Editing a minibinder against a Gordonia barstar domain protein

The target is a barstar (barnase inhibitor) domain-containing protein from Gordonia, possibly one domain of it: MSPGVNDFLRATLHGGPAIALTSARLRNPGSGDPGLVARRIDGASARTLPGLFEAYAWAWDFPGYFGGNKDAFNDCMTDLDDGRFSPAGGTATTGFLTVVTRAEQFLADAPPADRAWFAQSQAGYRDDYRTVNAYGADRPVPLQFGVVLHTDLSHLRTVTDRWRAAGASPAVLITNGKD

The starting binder is a 94-residue minibinder: SRVMVNVRDFLDHIEDNLDAFKNAGEELRDLVEELIALLREVLRKGRLTPEDLRQIVRVIKQIKAEVRDKYPDDRPINNVIRGFASYRSKLPED

Structure prediction before any mutation:
Amino acid sequence: MSPGVNDFLRATLHGGPAIALTSARLRNPGSGDPGLVARRIDGASARTLPGLFEAYAWAWDFPGYFGGNKDAFNDCMTDLDDGRFSPAGGTATTGFLTVVTRAEQFLADAPPADRAWFAQSQAGYRDDYRTVNAYGADRPVPLQFGVVLHTDLSHLRTVTDRWRAAGASPAVLITNGKD
Amino acid sequence: SRVMVNVRDFLDHIEDNLDAFKNAGEELRDLVEELIALLREVLRKGRLTPEDLRQIVRVIKQIKAEVRDKYPDDRPINNVIRGFASYRSKLPED
């Protein structure tokens, strides 16, 4: 079985990278896991930190008290397992995945410090979700958590270098060339 | 001391804005009073234990879920809850 989104997400349960990068076509990311809750964000809508807050709030349906700042973002991102998201068919939730398309534009106009904050934050959310009964959460099983950054092959090296400079050690996803 | 100042500021935020909850249902009012009681106990004993933090975070999550589900358009209530993320962020992470 080729390395892919499912292997990337499974590794997050054991502290593997929270961010993955690929130029391979993602037909149905995470399709082998009916308990995965996935959302998509267009990187072109999130070139800046305020744009990221708006894009995430829409994709993940953040509540009306979301204040559009880093603290509020952390707060809402650690609440995804509060029971309001149901995987298809009523299966038990296994994790959360954000797929960012056009990732060469994602936070591209943000200061380097904000990209570093985002990368560090995703790792923090991964660690929260994989911890049973973390911080007042009644979480009986660990949950997967990750972000897949998708971009065209022509941008892959630049985007990879950008996120490495932000302090992420992104997993590079390979599919057997079919996509 | 810094932690106790942050706990006091959080309690003050809630108490200064209690009027927002005057017409809320019993479930939300009870949760808010529980949070107040937890914060007051931390201040009384002068320290924030890991168990205290777990209970504070649990009640905060319950309040947020209740407001999201039952009061999505209640502007005064949502304005008070909007402040919670900042106050929570100033408490220890563990």

The target's site has an acidic helix carrying D71, A72, D75 and T78. Around it lie loops bearing P63 to G67, then D79, D82 and R84, and farther along Y135.

The binder meets this surface with helices 3 and 4. On helix 3, K61 forms a salt bridge with target D79, K64 with target D75 and D79, and R68 with target D82. On helix 4, N78, I81 and R82 gather around target Y65, A85 and S89 face the acidic helix, and E93 rests against target Y135.

All structures and binding changes here are computed rather than measured, reflecting how a structure prediction model rates each interface. Each variant is made from the baseline, the best design so far. Residues belong to the binder unless marked as the target's.

1. What happens when A65K and D94Y are made together? Prediction: The pair is predicted to strengthen binding. On helix 3, A65 has no steady contact, while K65 just reaches target D82. At the binder's tail, D94 only grazes target Y135, whereas Y94 packs against it and makes a backbone hydrogen bond. K61 also gains contact with target A137. Both edits make the binder less negative, which may suit an acidic site, but their effects cannot be separated. Both enter the baseline.

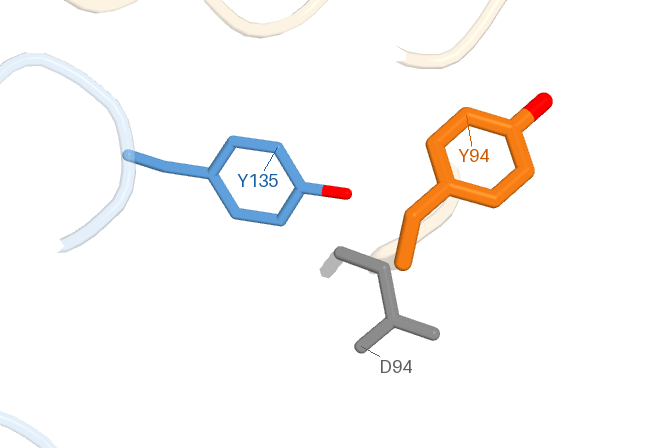
D94Y beside target Y135, with the old side chain gray, the new one orange and the target's residues blue. Each close-up shows one of several predicted models, with close polar atoms joined by dashes; the text follows the consensus of the predictions, so the two can differ.

2. How does the binder fare with R58Y and K64F, both on helix 3? Prediction: These edits are predicted to weaken binding greatly. In the baseline, R58 lies against target G136, and K64 touches target Y65 while pairing with target D75 and D79. The variant cannot be placed with confidence, so its contacts are unknown. Phenylalanine's inability to balance those acids is a likely cause, though R58Y may contribute. The baseline stays.

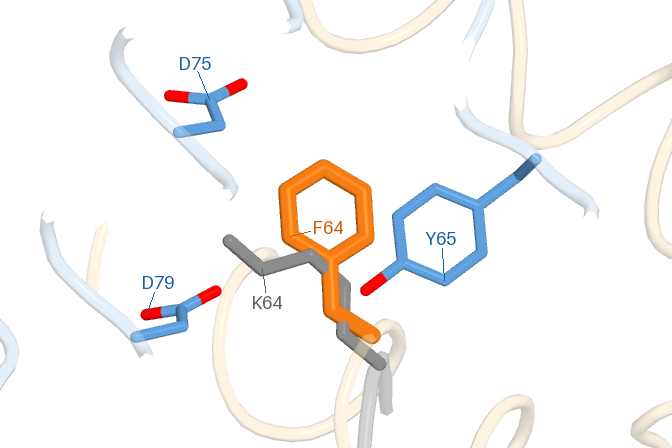
K64F with target Y65, D75 and D79.

3. What does V57Q do on helix 3? Prediction: Binding is predicted to stay about the same. Valine packs against target Y135 and G136, and glutamine keeps only the tyrosine contact. This position seems to tolerate a longer, polar side chain without profiting from it. V57 remains.

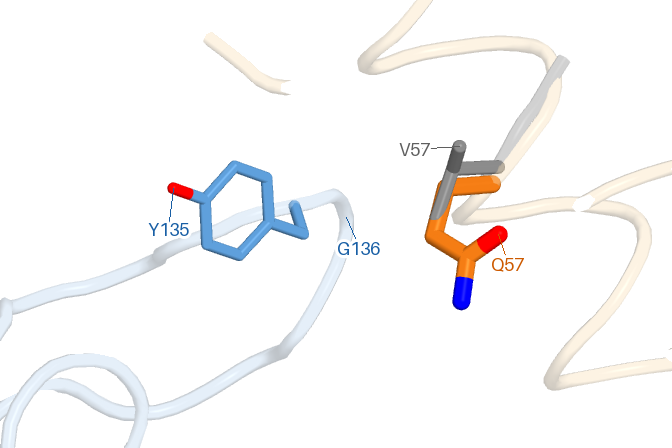
V57Q near target Y135 and G136.

4. What follows from R68K, which exchanges one positive residue for another? Prediction: The edit is predicted to weaken binding. From helix 3, either residue packs against target P63 and R84 and forms a salt bridge with target D82, while sitting close to the like charge of target R84. The contacts therefore do not explain the difference. Arginine's longer reach and flat, spread-out charge may fit better here. R68 is retained.

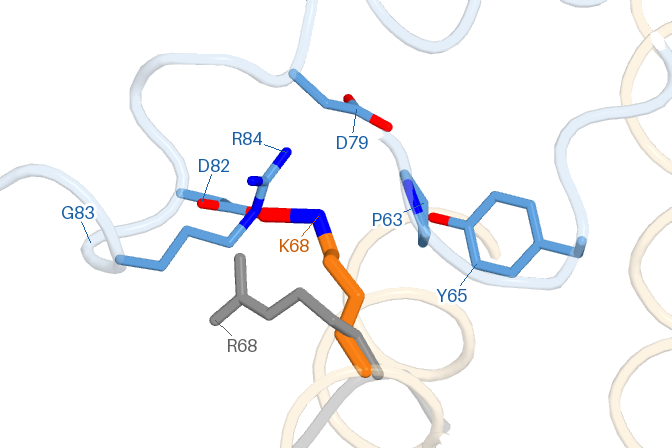
R68K among target P63, Y65, D79, D82, G83 and R84.

5. What is the effect of K65R with I81M? Prediction: Little change in binding is expected. Arginine at 65 skims target D82 just as lysine does, and methionine takes over isoleucine's packing from helix 4 against target Y65. Each edit preserves the character of its position, positive or hydrophobic, which may be why the pair is tolerated. Neither is carried forward.

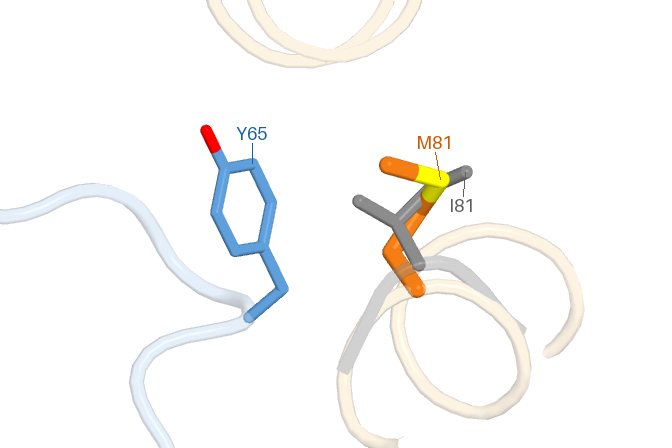
I81M beside target Y65.

6. How does S89L on helix 4 affect the interface? Prediction: Leucine here is predicted to weaken binding. Serine's hydrogen bond to target D71 gives way to a faint contact with target N74, and K61 loses its packing against target G136. A hydrocarbon side chain cannot donate a hydrogen bond to a carboxylate, a plausible reason for the loss. The baseline keeps S89.

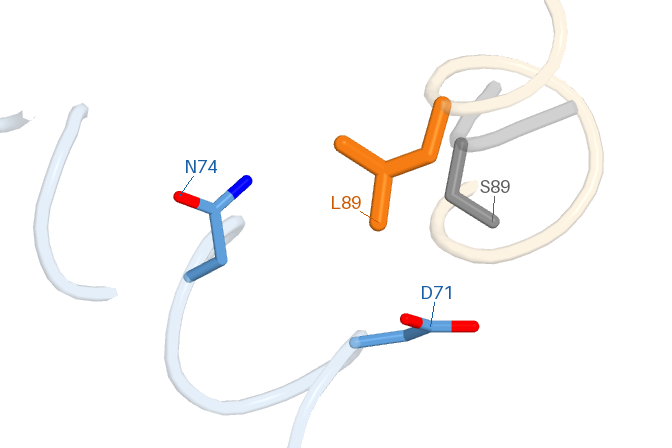
S89L with target D71 and N74.

7. What comes of R54V on helix 3? Prediction: Modelled binding is essentially unchanged. Arginine lies against target Y135, while the shorter valine only brushes target G136. Elsewhere, N78 gains packing against target Y65. The charge at 54 appears dispensable, but the edit is not adopted.

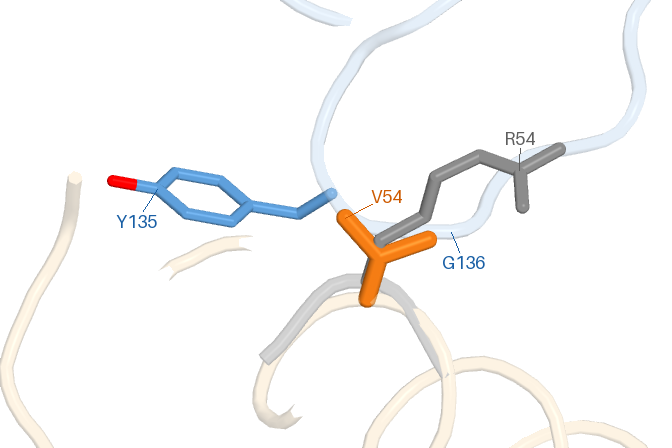
R54V near target Y135 and G136.

8. What does Y94H do at the binder's tail? Prediction: It is predicted to leave binding much as it is. Tyrosine's packing and backbone hydrogen bond with target Y135 shrink to a light touch from histidine. Those contacts seem to matter little, so the gain in variant 1 may owe more to K65 or to the removal of D94's charge. Y94 stays.

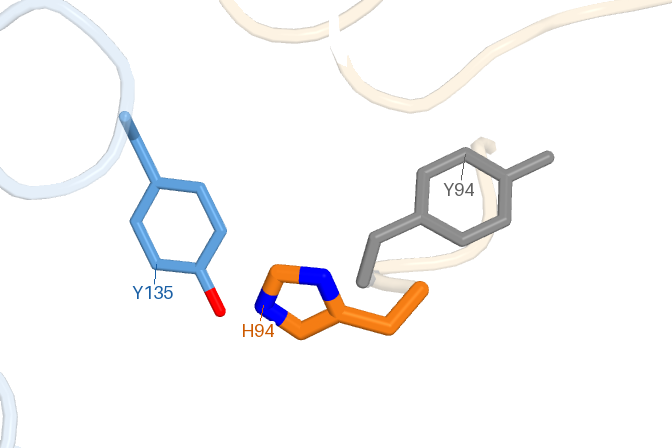
Y94H beside target Y135.

9. How does the design respond to I60M on helix 3? Prediction: Methionine is predicted to strengthen binding. Neither residue makes steady contact with the target, and V57 and K61 both lose their packing against target G136, so the contacts offer no explanation. The more flexible side chain might alter how the binder's helices settle together. I60M joins the baseline.

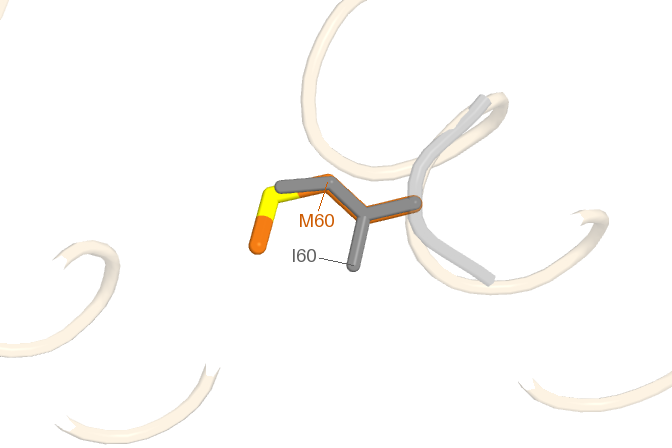
I60M, with no target residue close enough to be drawn.

10. What happens with R82L on helix 4? Prediction: Computed binding holds roughly level. Arginine hydrogen-bonds to the backbone of target G64 and lies against target G67, while leucine drops that bond and packs against target Y65 and G67. V57 and K61 regain target G136, but target Y135 loses its packing with L53 and its hydrogen bond with Y94. These gains and losses may offset one another. R82 is kept.

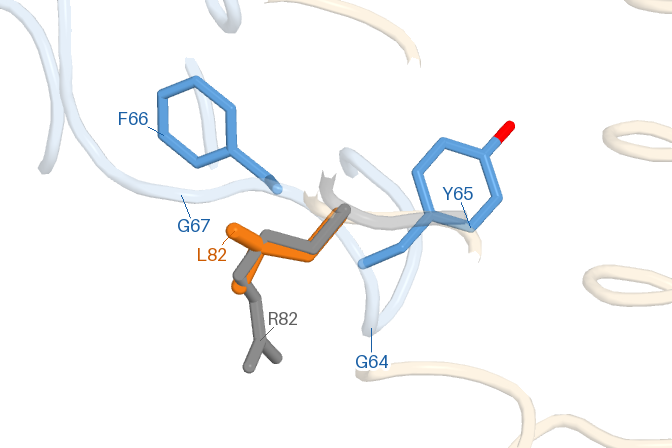
R82L along target G64, Y65, F66 and G67.

11. What is the result of R68N? Prediction: This edit is predicted to weaken binding sharply. Arginine pairs with target D82 and packs against target P63 and R84, but with asparagine no reliable arrangement of the complex emerges. A short, neutral side chain probably cannot maintain those interactions. The milder loss with lysine suggests that charge and reach both count. The baseline is unchanged.

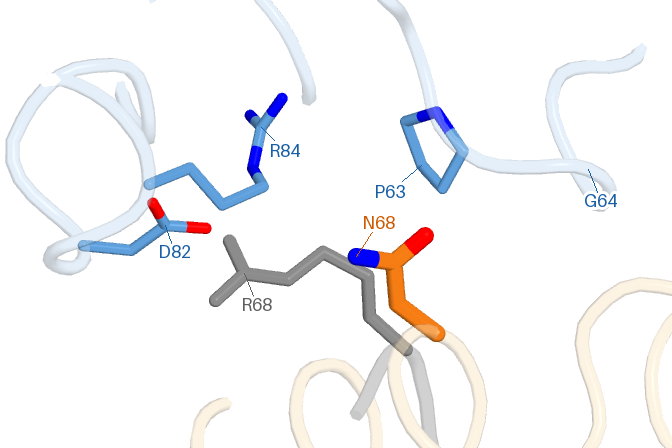
R68N with target P63, G64, D82 and R84.

12. What do K64E and S89H do together? Prediction: Binding is predicted to weaken severely. The baseline has K64 paired with target D75 and D79, and S89 hydrogen-bonded to target D71. The variant's placement is too uncertain to assign new contacts. Glutamate at 64 would probably be repelled by the acids that attract lysine, although histidine at 89 may add to the cost. Both edits are dropped.

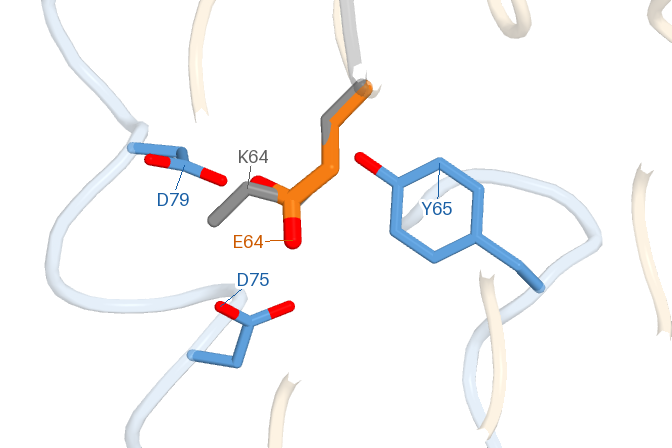
K64E with target Y65, D75 and D79, the variant laid onto the earlier design's pose.

13. How do the neighboring edits A85F and S86Y play out on helix 4? Prediction: They are predicted to weaken binding by a wide margin. A85 sits against target D71 and D75, whereas F85 meets target Y65, A72 and D75. S86 grazes target D71, but Y86 finds no steady partner. S89 also loses its hydrogen bond to target D71, R82 its packing against target G67, and L53 its contact with target Y135. The added bulk may keep the helix from seating closely, though neither ring is tested alone. Neither edit is kept.

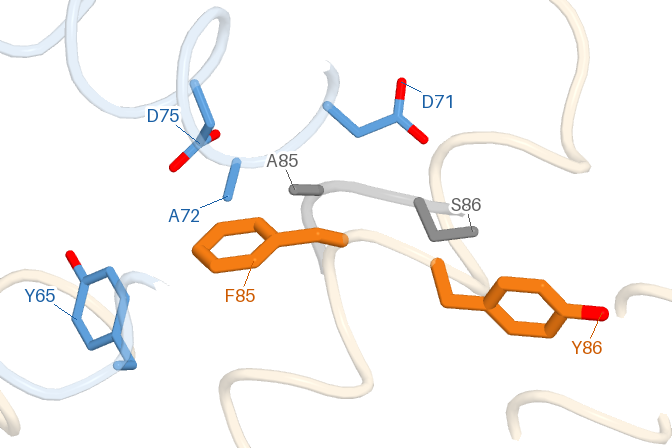
A85F and S86Y with target Y65, D71, A72 and D75.

14. What does R68K do now that the baseline carries M60? Prediction: It is again predicted to weaken binding. Lysine reproduces arginine's salt bridge to target D82 and its packing against target P63 and R84, leaving the loss unexplained by contacts. The same outcome in two backgrounds supports a preference for arginine that goes beyond charge. R68 stays.

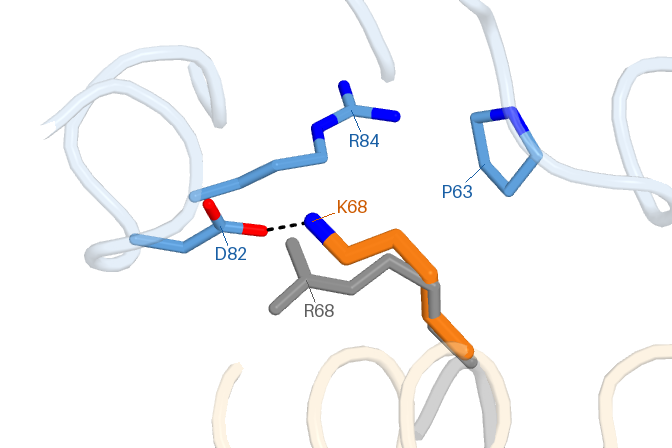
R68K beside target P63, D82 and R84.

15. What happens when K65R accompanies S89R? Prediction: The combination is predicted to weaken binding. In this baseline, K65 hydrogen-bonds to the backbone of target D82, a residue that R65 scarcely reaches. R89 trades serine's hydrogen bond to target D71 for a salt bridge, and Y94 loses its backbone bond to target Y135. Since K65R is tolerated in variant 5, the bulk of R89 is a reasonable suspect, though unproven. A new salt bridge does not guarantee a gain, and the baseline stands.

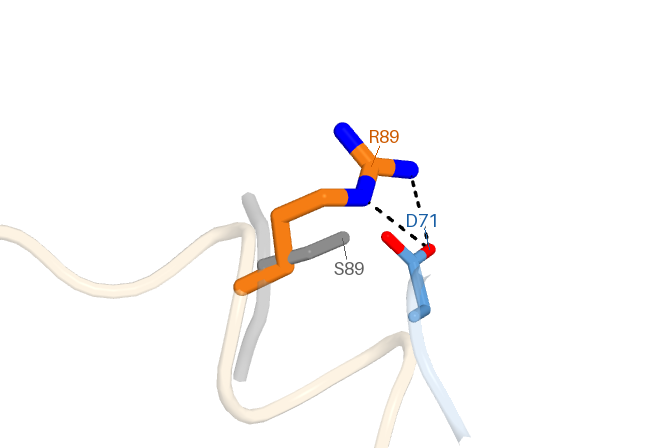
S89R beside target D71.

16. How does I81F fare on helix 4? Prediction: Phenylalanine is predicted to weaken binding greatly. It packs against target Y65 as isoleucine does, and R82 loses contact with target G67, a small visible change for so large a drop. Because methionine is tolerated in variant 5, the rigid ring may fit poorly in a space that suits aliphatic side chains. I81 remains.

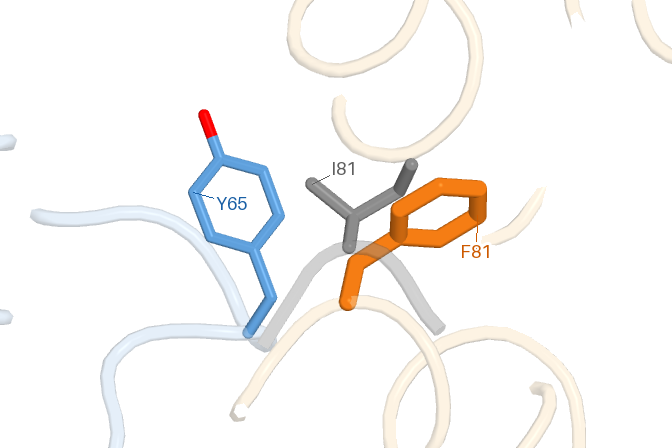
I81F beside target Y65.

17. What is the effect of R54F with N78Q? Prediction: No appreciable change in binding is predicted. R54 only skims the target's Y135 loop in this baseline, while F54 packs against target N133, A134, G136 and A137. Q78 turns N78's light contact with target G64 and Y65 into packing, plus a hydrogen bond to the backbone of target Y65. Meanwhile, target Y135 loses L53's packing and Y94's hydrogen bond. The new contacts may be worth little, or the losses may cancel them. Neither edit is adopted.

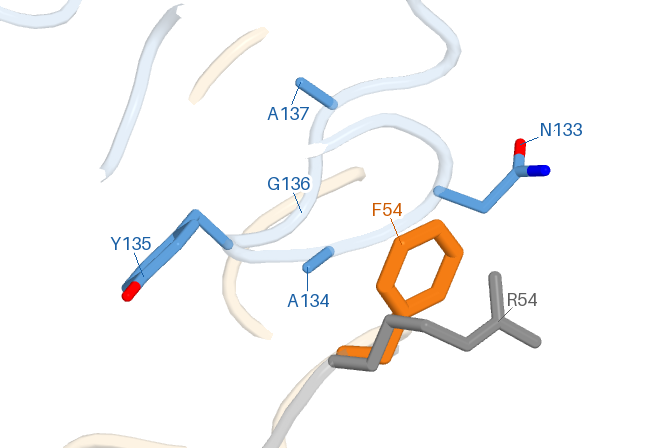
R54F along target N133, A134, Y135, G136 and A137.

18. What does P92L do near the end of helix 4? Prediction: The edit is predicted to strengthen binding. Proline has no steady target contact, whereas leucine packs against target Y135. R88 gains packing and a salt bridge with target D75, and K61 regains target G136, although Y94 loses its backbone bond to target Y135. Leucine offers a hydrophobic surface and restores the backbone NH that proline lacks, which may steady the helix and help position R88. P92L enters the baseline.

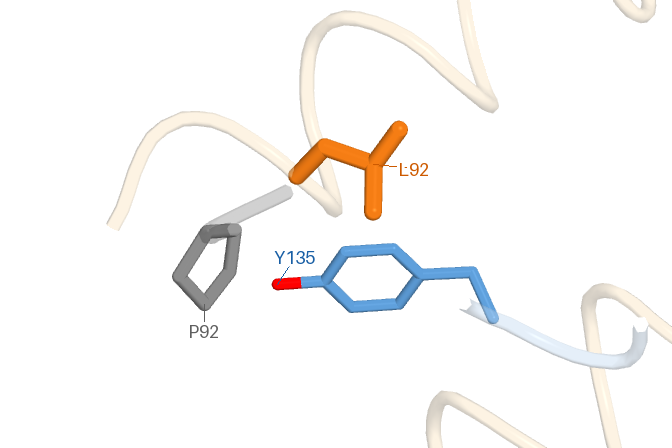
P92L beside target Y135.

The best design carries I60M, A65K, P92L and D94Y. Its interface is modelled with confidence, and it is predicted to bind far more strongly than the starting binder.

Its sequence is: SRVMVNVRDFLDHIEDNLDAFKNAGEELRDLVEELIALLREVLRKGRLTPEDLRQIVRVMKQIKKEVRDKYPDDRPINNVIRGFASYRSKLLEY

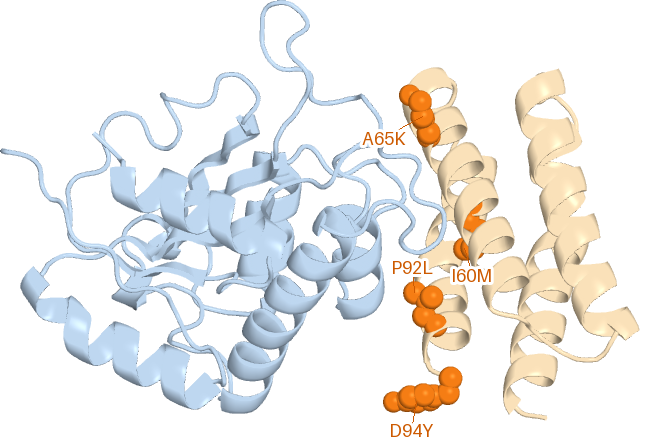
The whole final complex, with the target pale blue, the binder pale orange and the side chains that differ from the start as orange spheres.

Against this target, the predictions favor long, positive side chains facing the acidic patch. On helix 3, K61 pairs with target D79, K64 with target D75 and D79, and R68 with target D82, whose backbone also accepts a hydrogen bond from K65. From helix 4, R88 engages target D75 and T78. The evidence is clearest at 68, where arginine outperforms both lysine and asparagine. The case for K64 rests on paired edits, and that for K61 and R88 on contacts alone.

Along helix 4, the predictions favor a close fit: an aliphatic residue at 81 against target Y65, small residues at 85 and 86 taken together, serine at 89 for target D71, and leucine at 92 against target Y135. Methionine at 60 helps without steady target contact. Positions 54, 57, 78, 82 and 94 each tolerate an alternative, so extra contacts there are no sure route to stronger predicted binding.

The predictions argue against removing or reversing the charge at 64, shortening R68, placing an aromatic ring at 81 or at both 85 and 86, and replacing S89 with a bulky side chain.